A surface that mixes a greasy helix with loops bearing aromatic rings, acidic side chains and exposed backbone asks two things of a binder: it must bury hydrocarbon, and it must find partners for the polar groups it covers. That is the problem posed here by a peptidase M23 domain-containing protein from Micrococcales.

The target sequence is: MMKIFTLLALLLSIGETAFSVPEIWAEPVPYFEVERSFIAPVTAKGSGHRGLDFVVEDDQSVLAPVGGVVTFEGIVVDRSVVTFRTNAGLLVSFEQVCSLVSPGQQITGSKPVGTRCTTHDSFSEHCQKCVHLSVRSEFGYLNPELFLGTLEPSVLKL

The starting design, an 83-residue helical minibinder, is: MNEEEKVEPLIVIFSAVMAQAKTKEERKEVLENFKKRYGKKYFLLMLLKMFKKFMLSEKAEKISPEELRKELRKLVEEDEKAQ

All structures and effects on binding come from computed models of the complex, and none is measured. In the starting model, binder helices 1 and 2 meet the target loops around A88 and F139, while helices 3 and 5 lie along the target's hydrophobic N-terminal helix. Each mutant is made from, and compared with, the parent sequence, meaning the best design so far. Residues belong to the binder unless assigned to the target.

Y38K with E71Y is worth a look, because it leaves predicted binding about where it was. Y38 hydrogen-bonds to target E138 and rests against target F139; lysine makes a salt bridge to the same acid and still lies against the ring. On helix 5, the new tyrosine reaches target S13, L156 and L158, where glutamate only grazed the serine. The added contact brings no clear gain, and the parent sequence stays.

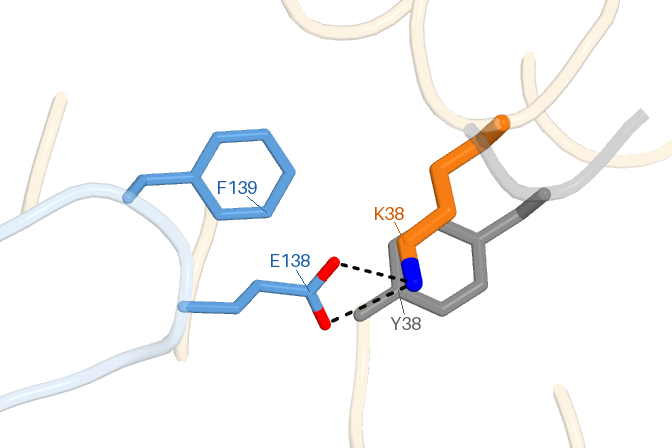
Y38K beside target E138 and F139, with the old side chain gray, the new one orange and target residues blue. Each close-up shows one of several predicted models, with close polar atoms joined by dashes; the discussion ignores those that don't recur across predictions.

For L44S with K59Y, the prediction is that binding holds. Serine on helix 3 gives up the leucine's contact with target I4, and tyrosine on helix 4 trades a hydrogen bond to target S20 for glancing contacts. Neither original interaction seems essential, but neither substitution is kept.

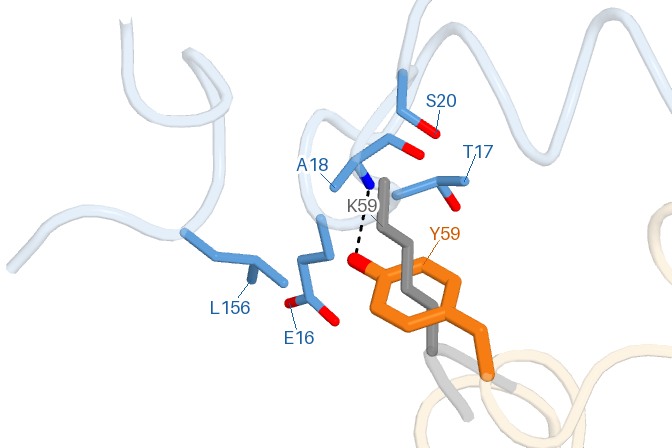
K59Y with target T17, A18, S20 and L156.

A16N with Y38M comes out level with the parent sequence in predicted binding. A16, on helix 1, sits against target L142 and F147; asparagine keeps the latter contact and hydrogen-bonds to the backbone of target E23 and L146. Methionine retains target F139 but loses the bond to target E138. The binder adopts a different pose, so this looks like an alternative fit, and it is not carried forward.

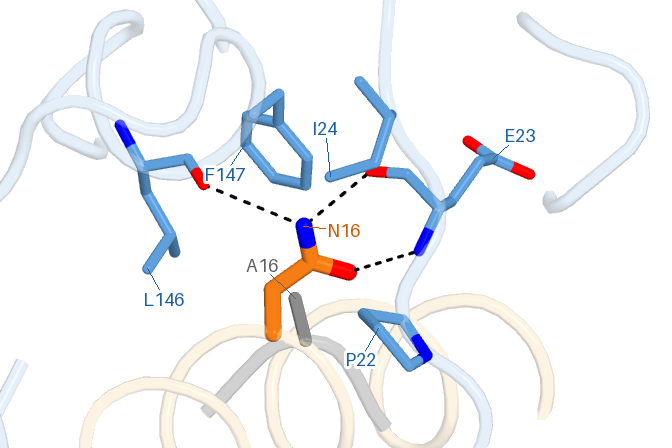
A16N with target P22, E23, L146 and F147, the old binder superposed on the new pose.

Relative to the parent sequence, F51W with L75V gives an equivalent predicted binder. Tryptophan on helix 3 adds target L8 to the existing contact with target L11, and valine on helix 5 meets target T6, L7 and L10 as leucine did. This face appears to tolerate some resizing of hydrophobic side chains. The parent is retained.

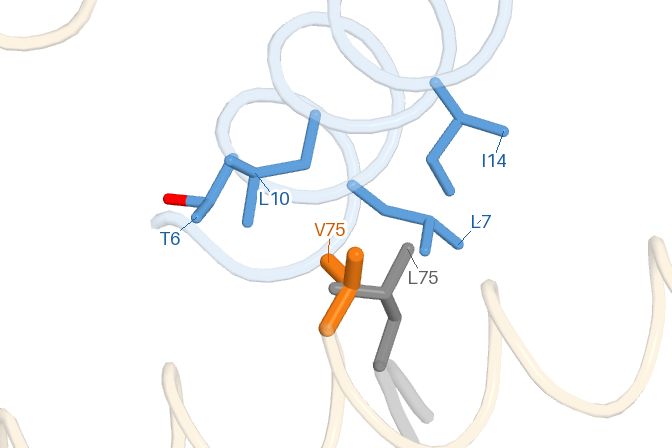
L75V with target T6, L7 and L10, the old binder superposed on the new pose.

F14Y with E71Q hardly moves predicted binding. On helix 1, adding a hydroxyl to F14 goes with losing its contact with target F19, while glutamine drops the faint touch of E71 on target S13. Both contacts seem dispensable, and the sequence stays as it was.

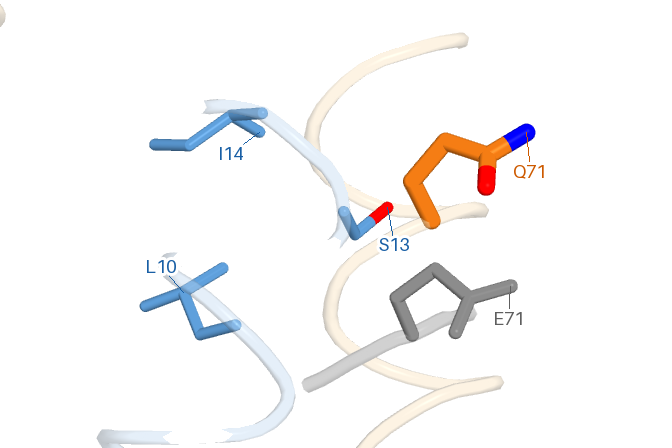
E71Q with target L10, S13 and I14.

With S15L and R37F, predicted binding worsens sharply. S15, on helix 1, only skims target S20, V21 and P22, whereas R37, on helix 2, lies against target F139 and forms a salt bridge with target E138. The mutant cannot be placed reliably, so its contacts are unknown. Losing the charge pair is a plausible cause, as is crowding by leucine, and both substitutions are dropped.

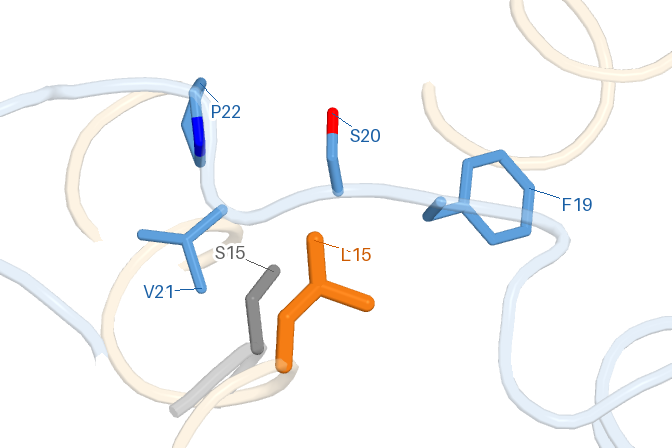
S15L with target S20, V21 and P22.

A19D with L68M is a large predicted step back from the parent sequence and is discarded. A19, on helix 1, lightly touches target V21 and L146, and L68, on helix 5, brushes target L10. No dependable pose emerges. A carboxylate would be costly to bury among such nonpolar neighbours, although the methionine cannot be cleared of blame.

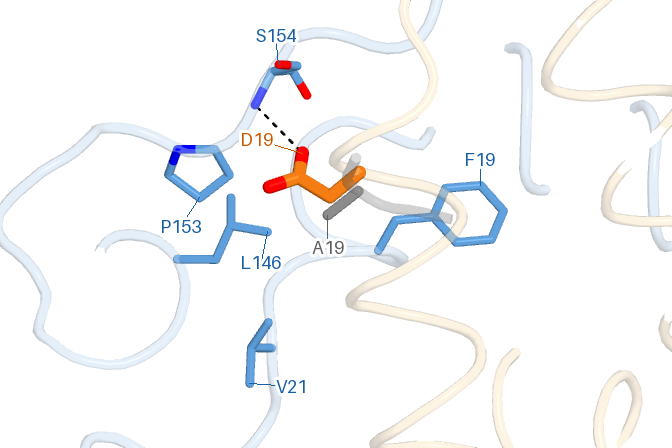
A19D with target F19, V21 and L146.

Compared with the parent sequence, Q20K with L75M makes a poorer predicted binder. Q20, on helix 1, nestles against target F38 and L142 and hydrogen-bonds to the backbone of target Y141 and N143. An amide can both donate and accept, whereas lysine only donates and brings a charge. That may explain the loss, but the mutant's placement is uncertain, and methionine could disturb the packing of L75 on the target helix. Neither is kept.

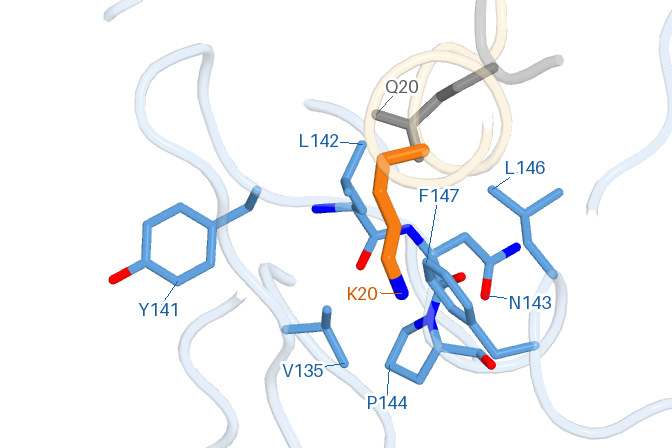
Q20K with target Y141, L142 and N143, the mutant superposed on the earlier pose.

V17A with L47Y deserves a look, because it severely impairs predicted binding. V17, on helix 1, just reaches target S137 and L142, and L47, on helix 3, leans on target L8. With no trustworthy model of the mutant complex, one can only suggest that tyrosine is too bulky or polar there, or that alanine leaves a gap. The parent stands.

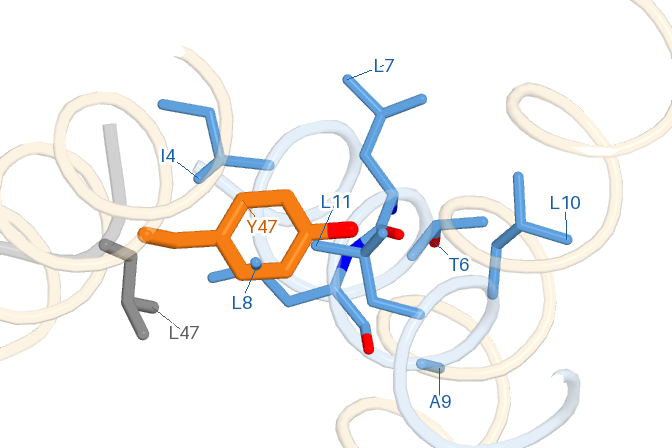
L47Y with target L7, L8 and L11, the mutant superposed on the earlier pose.

For Q20N with L68G, binding is predicted to worsen. The shorter amide keeps the backbone bond to target N143 but loses target Y141 and F38, and the pose shifts. Both replacements of Q20 thus accompany a decline, suggesting that glutamine's reach matters as well as its chemistry. Glycine, which makes no steady contact, might also loosen helix 5. The pair is set aside.

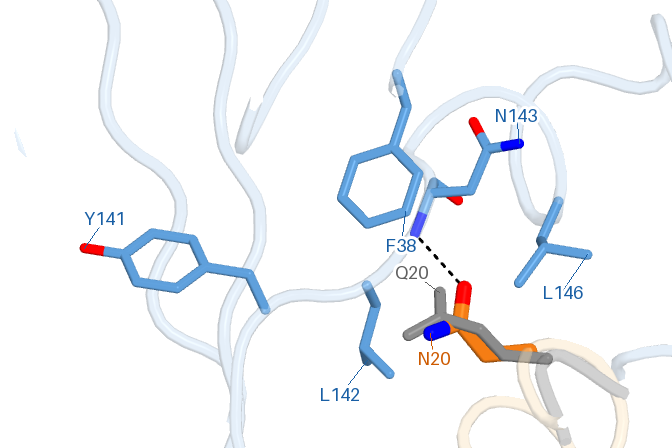
Q20N with target F38, Y141, L142 and N143.

M18F with F43M amounts to no predicted change from the parent sequence. Phenylalanine on helix 1 finds target F19, where methionine had no steady partner, and position 43 on helix 3 stays unengaged. One more aromatic contact is apparently not enough, and the mutant is not adopted.

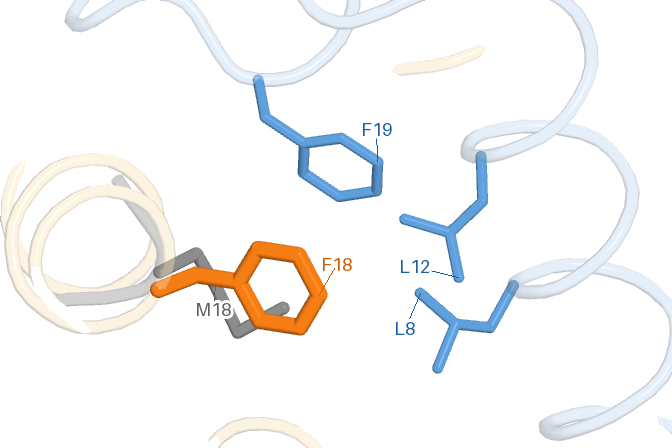
M18F with target L8, L12 and F19.

Relative to the parent sequence, V12I with N33K makes a better predicted binder. Isoleucine on helix 1 keeps valine's contact with target A88 and extends to target P22 and E23. Lysine on helix 2 lies against target F139, as asparagine did. The extra carbon at position 12 may fill spare room, although the two substitutions are not tested apart. F54 and D79 lose contacts with target A18 and K3, respectively, yet this mutant becomes the parent sequence.

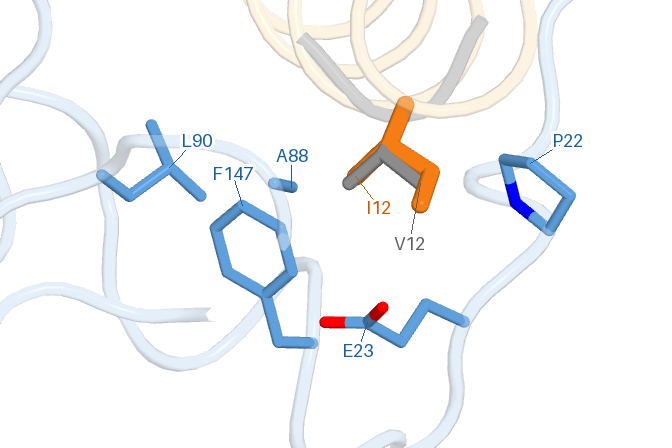
V12I with target P22, E23 and A88.

L72V with E78D leaves predicted binding much the same. Neither helix 5 position has a steady partner in the current parent, and afterwards valine merely grazes target L10. Conservative changes at the margin would be expected to do little, and these are not retained.

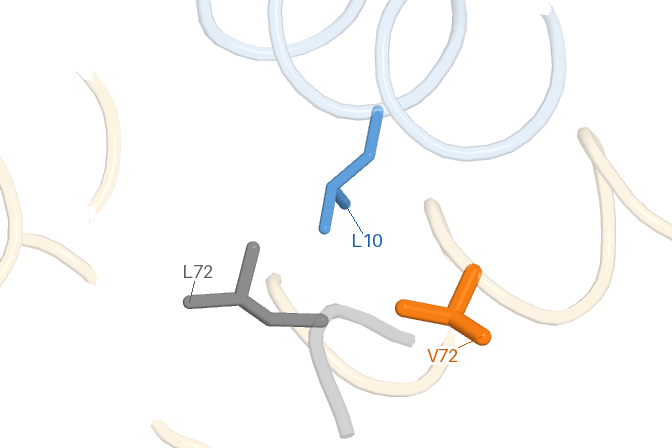
L72V with target L10, the old binder superposed on the new pose.

With R37Y and F43N, predicted binding falls steeply. Tyrosine cannot reproduce the arginine's salt bridge to target E138, and asparagine removes a ring that, in this parent, rests on target I4. The mutant has no convincing pose and is rejected. Both aromatic replacements of R37 accompany large losses, which points toward the arginine, though each comes with a second substitution.

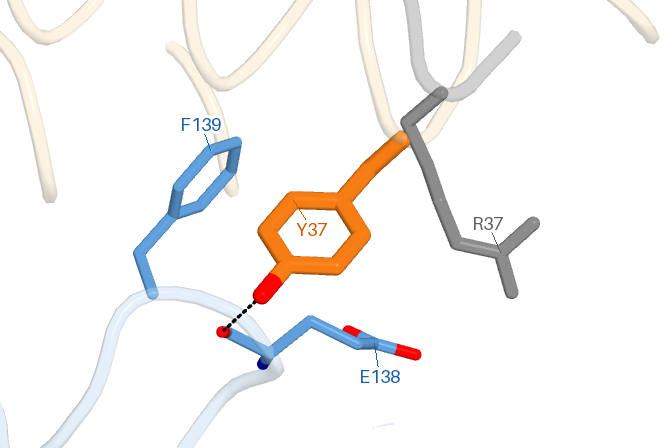
R37Y with target E138 and F139.

V17H with E32K is a predicted improvement on the parent sequence. Where valine scarcely reached the target loop, histidine hydrogen-bonds to target S137 and fits against target F139, G140 and L142. Position 32, on helix 2, has no steady contact before or after. The imidazole, offering both a flat face and a polar edge, is therefore the likelier contributor, and both substitutions pass into the parent sequence.

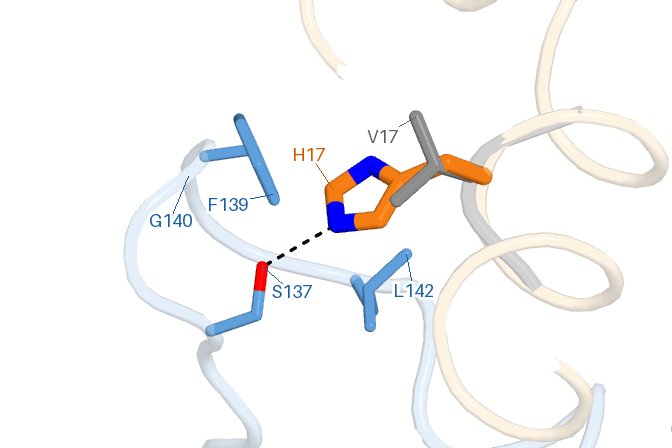
V17H with target S137, F139, G140 and L142.

Against that parent, L72Q with D79K gives a comparable predicted binder. Position 72 remains unengaged, and lysine loses the aspartate's slight contact with target K3 and I4. The pose shifts: R27 gains a hydrogen bond to the backbone of target G15, while helix 3 loses some packing on target L7 and I14. These effects may offset each other, and the parent is unchanged.

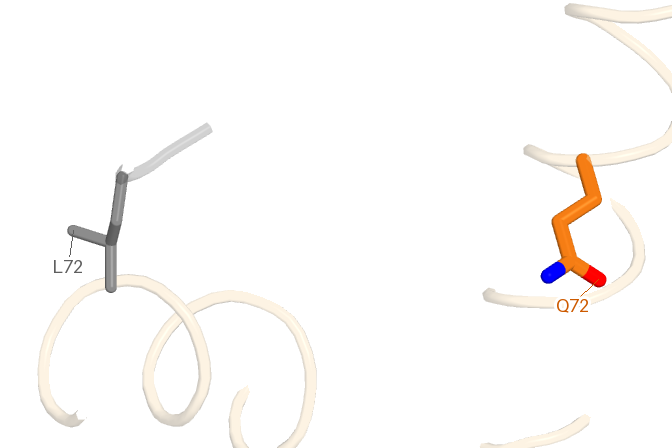
L72Q, the old binder superposed on the new pose, with no target residue near enough to draw.

P9A with L31G is worth a look, because it improves predicted binding. Alanine keeps proline's contact with target A88, while glycine on helix 2 gives up packing on target L8 and L12, only brushing the former. Elsewhere, K35 gains target F5 and L72 gains target M2. The local contacts do not explain the gain; perhaps alanine regularizes helix 1, or removing leucine lets the target helix settle differently. Both substitutions are kept.

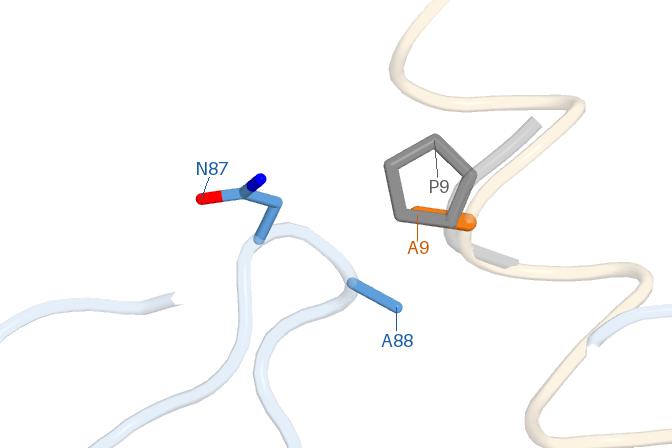
P9A with target N87 and A88.

The best design overall carries P9A, V12I, V17H, L31G, E32K and N33K. Its interface is modelled with confidence, and it is predicted to bind far better than the starting design.

Its sequence is: MNEEEKVEALIIIFSAHMAQAKTKEERKEVGKKFKKRYGKKYFLLMLLKMFKKFMLSEKAEKISPEELRKELRKLVEEDEKAQ

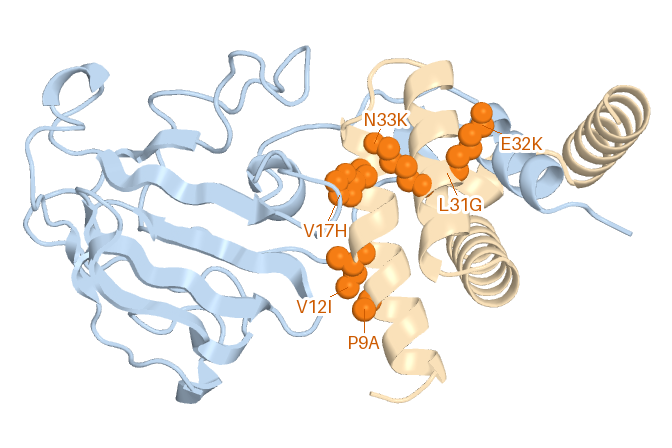
The final complex, with the target pale blue, the binder pale orange and side chains that differ from the start as orange spheres.

The predictions favor a binder whose first helix fits the target loops closely: isoleucine at 12 against target P22, E23 and A88, histidine at 17 bonding to target S137, and glutamine at 20 reaching the backbone of target Y141 and N143. On helix 2, they favor arginine at 37 paired with target E138, with K33, F34 and Y38 gathered around target F139. The target's N-terminal helix is best matched by hydrophobic side chains at 43, 47, 51, 54 and 75, with some latitude in size at 51 and 75, and alanine at 9 with glycine at 31 is favored as a pair.

Because every mutant carries two substitutions, the warnings are provisional. The models argue against aromatic rings at 37, a shorter or charged side chain at 20, an acid at 19 and tyrosine at 47, and they give little reward for simply adding contacts at the rim.